A binder at this site on shikimate kinase from Flavobacteriales had to cover exposed aromatic side chains while accommodating the lysine, arginine and acidic residues around them. Burying nonpolar surface generally pays, whereas taking a charge out of water costs energy unless it finds a partner. All structures and binding effects described here came from computational prediction, and none was measured.

Target sequence: MKIFLTGYMGSGKSVVGEKLAKNLNYKYVDLDDQIEVIEGKNINDIFEDRGELYFRKLEAQILDDILENNSDMVISLGGGTPCYGDNFDRICAQKDAKTIYLKASIQTLTERLFLEKVHRPVISHLETREALEEFIRKHLFERAYYYSQSDITVNVDEKEPEFIVDQIIEKL

Starting minibinder, 68 residues: QDYLYEMLSDFEEFLRYLRIFIRFAELYAERKDESGERGENLEEFYREVRKDFLYFLRKFIERQRRRQ

Modelled complex:
Amino acid sequence: MKIFLTGYMGSGKSVVGEKLAKNLNYKYVDLDDQIEVIEGKNINDIFEDRGELYFRKLEAQILDDILENNSDMVISLGGGTPCYGDNFDRICAQKDAKTIYLKASIQTLTERLFLEKVHRPVISHLETREALEEFIRKHLFERAYYYSQSDITVNVDEKEPEFIVDQIIEKL
Amino acid sequence: QDYLYEMLSDFEEFLRYLRIFIRFAELYAERKDESGERGENLEEFYREVRKDFLYFLRKFIERQRRRQ
């Protein structure tokens, strides 16, 4: 079985994904980390050097490799991965796959990302919480159509990663 | 003045949000008979999306009023 974690940046996909994989004795893969290993660059540099269209083609190719893999896996997707091209449709077409939306409120996302924004070029220029919140609201609105179609939704607000993992396992 | 260009840009942004909202409404209409936790989750998502869309509509109207 393959378990795909979806959600906005700052929802905790990596921490939850690693713990979930450990509990299930599954392999853990972070899609963005795989892209970075293959390209020898971080995501931001790939976007700057080659642009978004190149990144999304590479992302789709690496997703194909994951879908062809026979191992039991937990996969953390990039925030935009399910929203681009036919990626979400291809994931949902897999018979032995589950998609999980790690849902965080706009308040939770704003608080987490305001502390981290210096490391995220997309939001690093947003100087106030209000500006960041407005950006997150608009950006999540554009993406929520895909996240909301996940097989399982777990709210992550004010919950420890271990509790979130337990909730996921109960709903599998 | 450049009021017309700004109005058209605002209108194009709003139309994009309207299209997204309509896609959500269609999804909800197709799946509204789902029961249990999935049905409750879908209804909550639709409510949240509708709330955000109405927020964007209000912001759009406010921007047009300020230009007058």
């Amino acid at each position: 079985m393959k378990i795909f974690l979806t959600g906005y940046m700052g929802s905790g996909k990596s921490v939850v994904g690693e713990k979930l994989a450990k509990n299930l004795n599954y392999k853990y893969v972070d899609l963005d980390d795989q892209i970075e290993v293959i390209e020898g660059k971080n995501i931001n540099d790939i976007f700057e050097d080659r642009g978004e269209l190149y990144f999304r083609k590479l992302e789709a190719q690496i997703l194909d490799d994951i879908l062809e893999n026979n191992s039991d896996m937990v996969i953390s997707l990039g925030g935009g991965t399910p929203c681009y091209g036919d990626n979400f449709d291809r994931i949902c077409a897999q018979k032995d796959a589950k998609t999980i939306y790690l849902k965080a409120s706009i308040q939770t996302l704003t608080e987490r990302l305001f502390l981290e924004k210096v490391h995220r070029p997309v939001i690093s220029h947003l100087e106030t919480r209000e500006a960041l919140e407005e950006f997150i609201r608009k950006h999540l609105f554009e993406r929520a159509y895909y996240y909301s179609q996940s097989d399982i939704t777990v709210n992550v607000d004010e919950k420890e990663p271990e509790f979130i993992v337990d909730q996921i396992i109960e709903k599998l | 003045q450049d009021y017309l260009y700004e109005m058209l840009s605002d209108f194009e942004e709003f139309l994009r949000y309207l299209r997204i909202f309509i896609r959500f409404a269609e999804l909800y209409a197709e799946r509204k008979d789902e029961s249990g936790e999935r049905g409750e989750n879908l209804e909550e998502f639709y409510r949240e999306v509708r709330k955000d869309f109405l927020y964007f509509l209000r912001k759009f109207i406010e921007r047009q009023r300020r230009r007058q």

The binder met the target with two helices. Each mutant was made from the incumbent, the best design up to that point, and compared with it.

R31Q shortened a helix 1 arginine that hydrogen-bonded to target Q149. Predicted binding was essentially unchanged, and the starting design remained the incumbent. Q31 had no lasting contact with the target, while binder R38 gained a hydrogen bond to the backbone of target S150, which may have offset the loss.

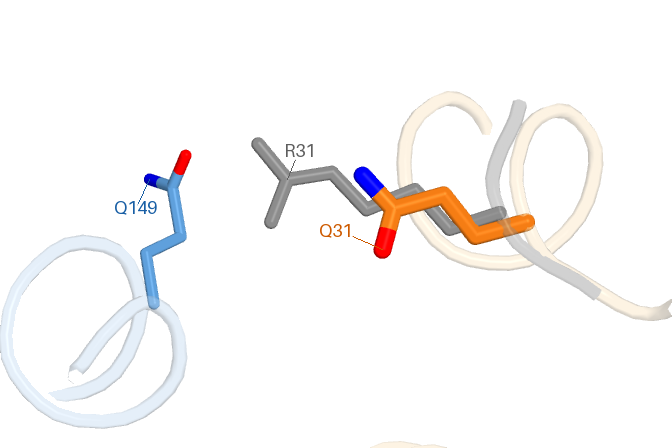
R31Q beside target Q149, with the old side chain in gray, the new one in orange and the target's residues in blue. Dashes in these pictures mark polar contacts in a single prediction; a bond that most other predictions lack is treated as absent in the text.

F21M/F56V replaced two rings: F21 on helix 1 only grazed target F141, while F56 on helix 2 lay against target R137, K138 and F141. Predicted affinity decreased sharply. The mutant could not be placed on the target with confidence. Valine was probably too short to fill the space left by F56, although F21M may have shared the blame.

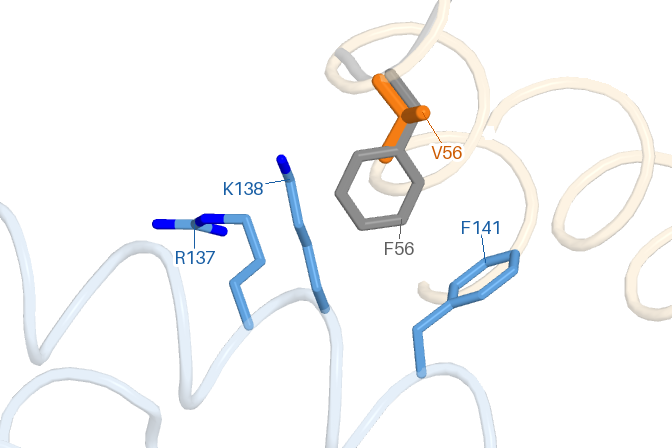
F56V with target R137, K138 and F141.

R23K exchanged one positive side chain for another at a helix 1 position resting on target Y145. The edit was computed to be about neutral and was not kept. K23 still lay against Y145, and binder Y17 picked up contact with target E142. Lysine's methylene chain could apparently cover the tyrosine much as arginine did.

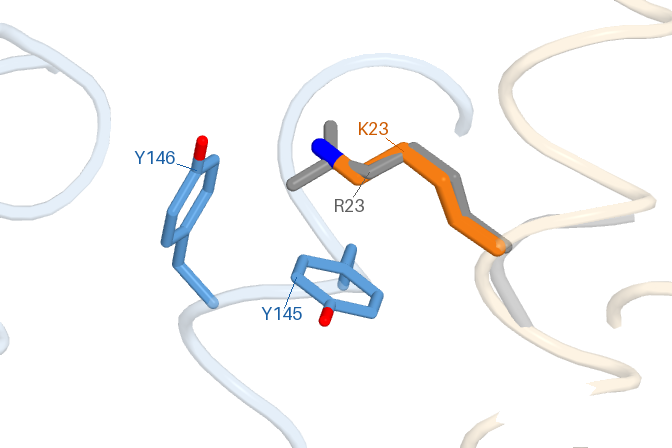
R23K next to target Y145 and Y146.

R23Y/F56Y put tyrosines in place of R23, on target Y145, and F56, on target R137, K138 and F141. The modelled interface deteriorated badly, and no reliable binding geometry emerged. An added hydroxyl at position 56 may have been hard to accommodate, but its effect could not be separated from that of a rigid ring at 23.

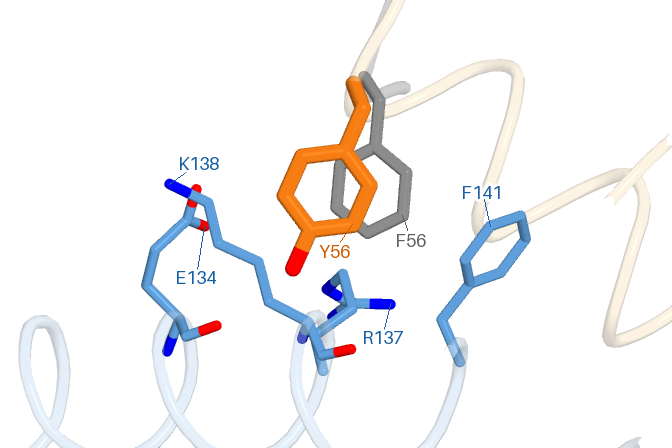
F56Y laid onto the incumbent's pose, with target E134, R137, K138 and F141.

D52L removed a helix 2 carboxylate that touched target R137 and F141 and formed a salt bridge with the arginine. Predicted binding was greatly reduced, and the binder's position became uncertain. Leucine resembles aspartate in shape but has no charge, so it likely left R137 covered without a compensating partner.

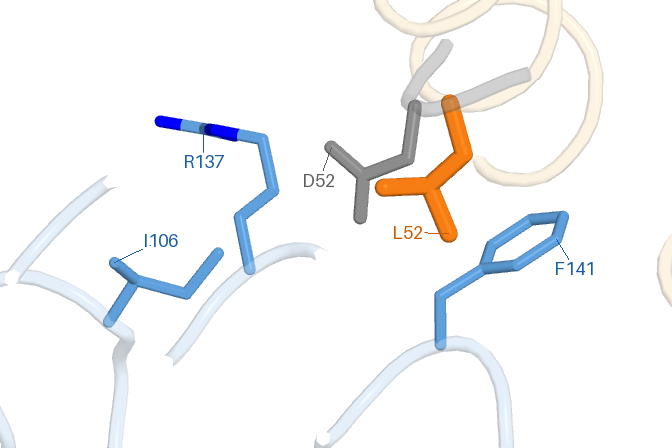
D52L superimposed on the incumbent's pose, near target I106, R137 and F141.

F56L swapped the ring lying on target R137, K138 and F141 for a smaller aliphatic group. Predicted affinity decreased. L56 still reached K138 and F141 but no longer R137, and neighboring binder Y55 stopped packing against target E134. Hydrophobicity alone seemed insufficient here, with the reach and flat face of phenylalanine also contributing.

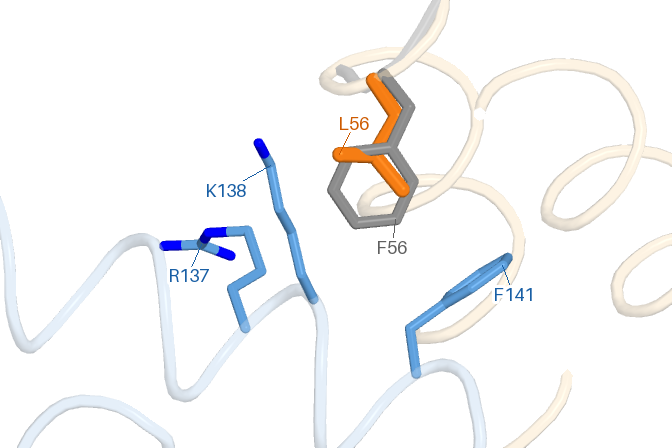
F56L against target R137, K138 and F141.

I20H changed a helix 1 isoleucine that sat against target F141 and E142. Predicted binding was improved, and this mutant became the incumbent. H20 touched the same residues, so the gain plausibly came from better matched chemistry: an imidazole can lie against an aromatic ring while offering a polar edge to a glutamate, which isoleucine cannot do.

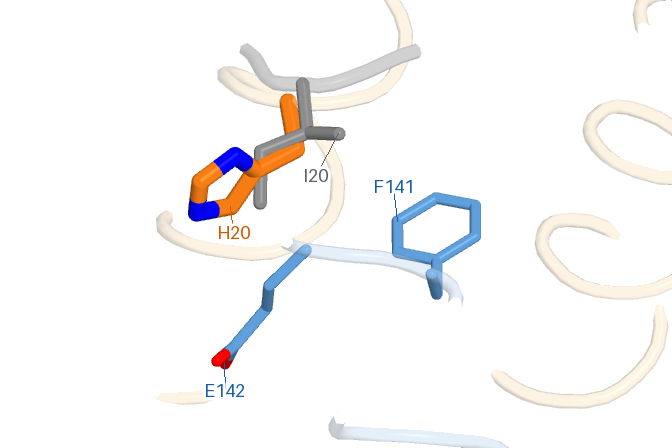
I20H with target F141 and E142.

E37Q/D52I, made with H20 in place, neutralized two acids on helix 2. E37 had been paired with target K171, and D52 with target R137 while also touching target F141. The combination was computed to be strongly unfavorable and gave no dependable model of the complex. The result echoed D52L and fitted a need for negative charge beside R137, though neutralizing E37 may have added to the cost.

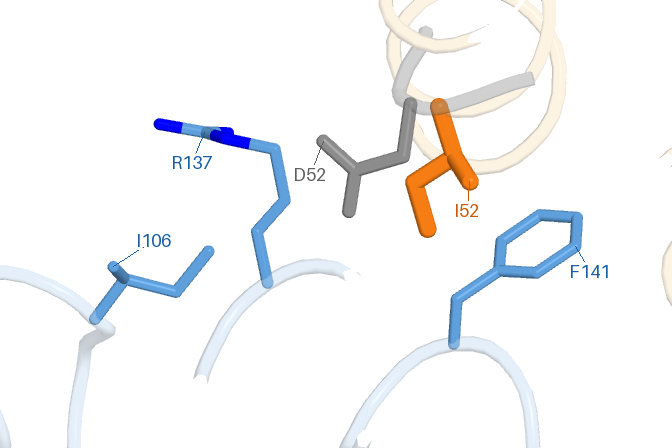
D52I overlaid on the incumbent's pose, with target I106, R137 and F141.

F53M/F56L took two rings out of helix 2, where F53 touched target F141 and F56 spanned target R137, K138 and F141. Predicted affinity decreased steeply. Both new side chains still met F141, and binder Y17 gained contact with target E142, but L56 again missed R137 and binder Y55 lost its packing on target E134. The drop exceeded that of F56L alone on the previous incumbent, suggesting that methionine was a poor substitute for the ring at 53.

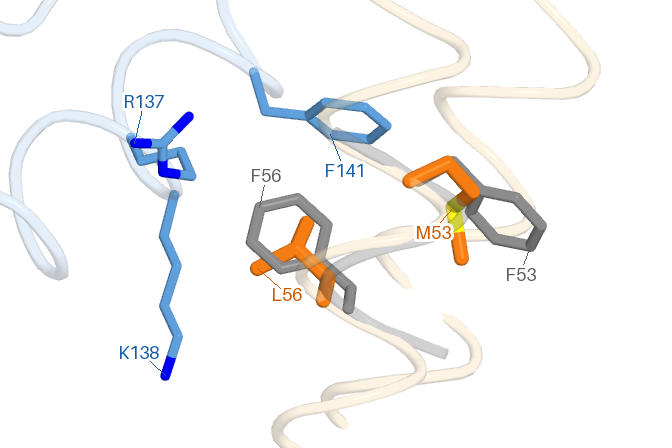
F53M/F56L beside target R137, K138 and F141.

E13D/Y17L shortened two helix 1 residues: E13, salt-bridged to target K138, and Y17, which leaned on target K138 and F141. The modelled interface improved, and both edits joined I20H in the incumbent. D13 made no persistent target contact, while L17 kept the tyrosine's partners. Binder F21 now settled against F141, and binder F45 lost contact with target K103 and T153. The smaller leucine may have let F21 move closer, but neither edit was tested alone. In this setting the E13 salt bridge appeared dispensable.

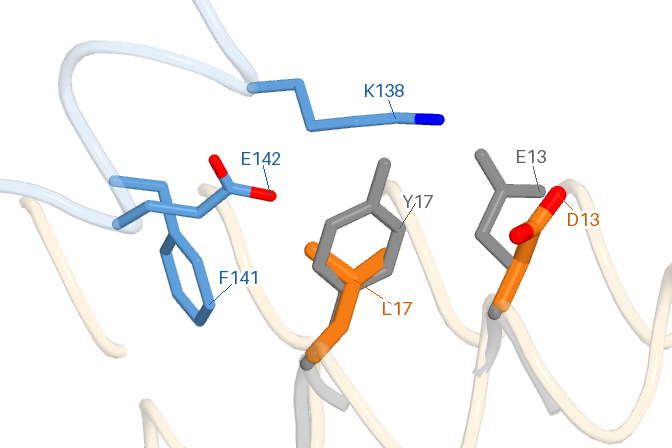
E13D/Y17L with target K138, F141 and E142.

R31K/F56K placed lysines where R31 hydrogen-bonded to and rested on target Q149, and where F56 covered target R137, K138 and F141. Predicted binding was severely reduced, with no trustworthy placement of the binder. K56 was the likelier cause, since it traded a ring for a positive charge beside basic target residues, and position 31 had earlier tolerated glutamine.

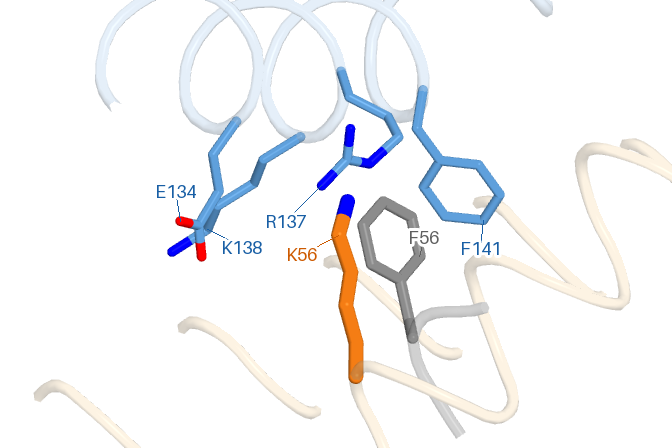
F56K among target E134, R137, K138 and F141.

R38K/K59E altered two basic residues on helix 2. R38 lay against target D151, formed a salt bridge with it and hydrogen-bonded to the backbone of target Q149, whereas K59 had no regular target partner. Predicted affinity stayed about level, and the incumbent was retained. K38 kept only the salt bridge, E59 remained out of contact, and binder F45 regained target K103 and T153. A positive charge may have been most of what position 38 needed.

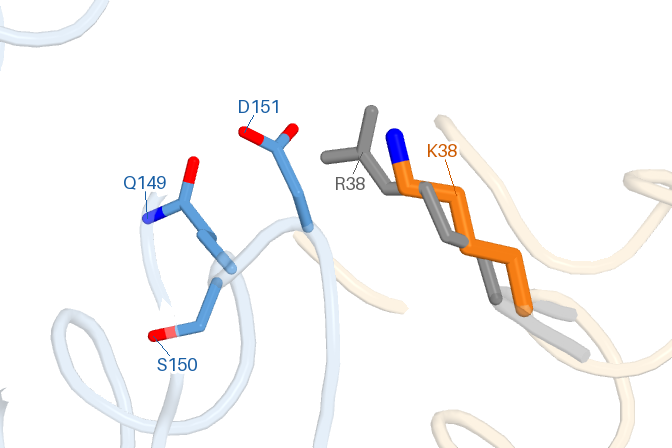
R38K near target Q149, S150 and D151.

E48M/F53L replaced a glutamate paired with target K103 and a phenylalanine touching target F141. Together the edits were computed to be highly unfavorable. No well-defined complex was obtained, so the cost could have come from the lost charge pair, thinner coverage of F141, or both.

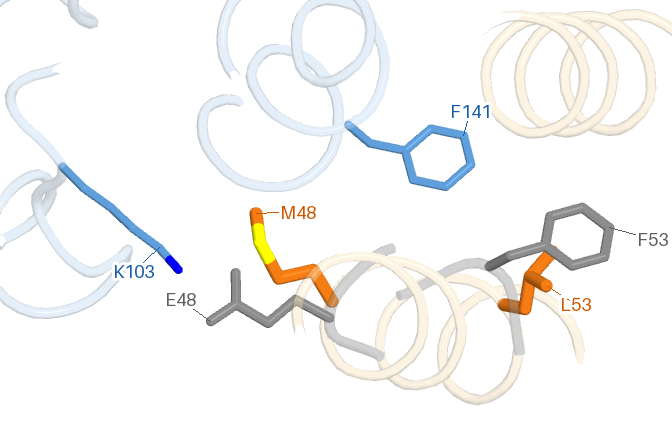
E48M/F53L laid onto the incumbent's pose, with target K103 and F141.

L42S put a small polar residue at a helix 2 position that only brushed target S148. Predicted binding was much reduced. S42 had no stable target contact, and binder F45 regained target K103 and T153, changes that did not explain so large a loss. Leucine may have supported the binder's own fold, since serine offers less hydrophobic bulk and is a poorer helix former.

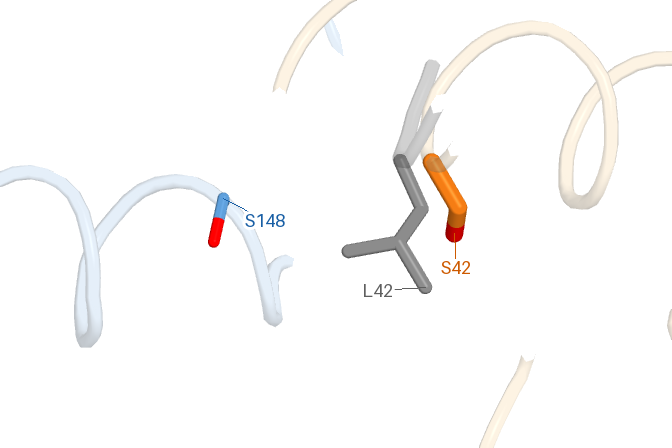
L42S beside target S148.

F45R/F56Y changed the phenylalanine resting on target Y101 and S148 and the one over target R137, K138 and F141. The modelled interface deteriorated greatly. R45 kept the old partners and added target T153, while Y56 stayed on R137 and K138, hydrogen-bonding to the latter's backbone, but left F141. Binder F21 also lost F141, and binder Y55 lost its hydrogen bond to target E134 and its packing on R137. Uncovering F141 probably outweighed the new contacts, and an arginine near target K103 may have hurt too.

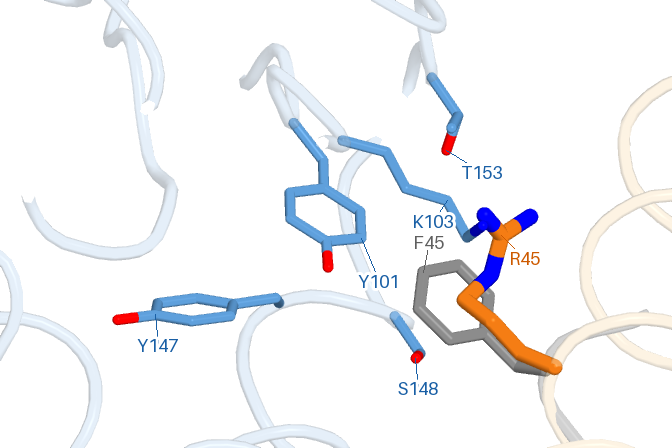
F45R with target Y101, K103, Y147, S148 and T153.

F45M/D52Y exchanged the ring on target Y101 and S148 for a flexible chain, and put a ring in place of the aspartate that touched target F141 and paired with target R137. A large decrease in predicted affinity followed. M45 added target K103 and A144 to its neighbors, and binder N41 reached target T153. Y52 lay against target I106 and R137, but both the salt bridge and the F141 contact were gone. The extra packing apparently could not replace them, although the part played by F45M remained unresolved.

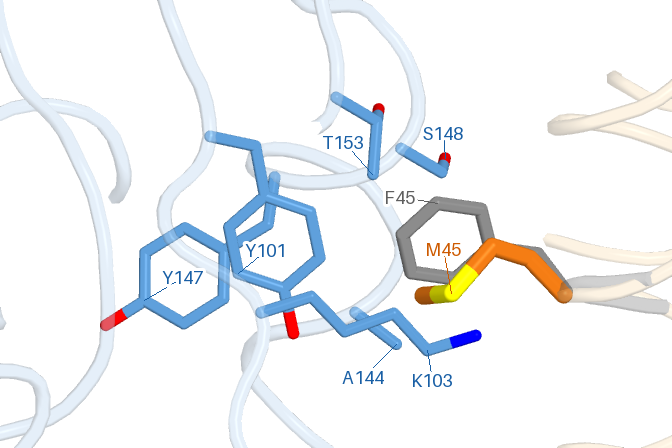
F45M surrounded by target Y101, K103, A144, Y147, S148 and T153.

The best design overall was E13D/Y17L/I20H. Its predicted binding was greatly improved over the start, and its interface was modelled with confidence. In that model, binder H20 also hydrogen-bonded to the backbone of target E142.

Final sequence: QDYLYEMLSDFEDFLRLLRHFIRFAELYAERKDESGERGENLEEFYREVRKDFLYFLRKFIERQRRRQ

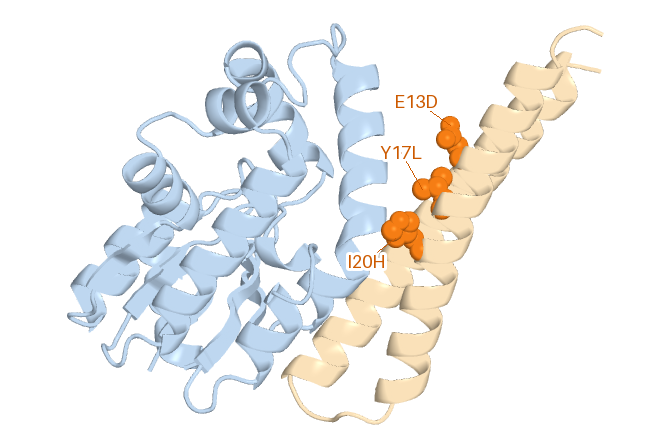
The whole final complex, with the target in pale blue, the binder in pale orange and the side chains that differ from the start as orange spheres.

The predictions favored a binder that enclosed target F141 in nonpolar side chains, here L17, F21, V49, F53 and F56, with histidine at 20 where that patch met target E142. Phenylalanine was preferred at 56, where every mutant with a smaller, hydroxylated or charged replacement fared worse, and probably at 53. Leucine at 17 was favored in combination with aspartate at 13. Position 52 called for aspartate facing target R137, since all mutants with an uncharged residue there had far lower predicted affinity.

Farther along the site, binder F24, L27 and F45 covered the surface around target Y101, Y145 and S148, although F45 was changed only alongside other edits and the other two were untested. At the rim, binder R16, E37, R38 and the pair E44 and E48 met opposite charges on target E142, K171, D151 and K103, respectively. Conservative polar edits at binder 23, 31 and 38 were tolerated without predicted gain. The predictions argued against stripping rings from around target F141, leaving target R137 without its acid, and making binder L42 small and polar, however little of the target it touched.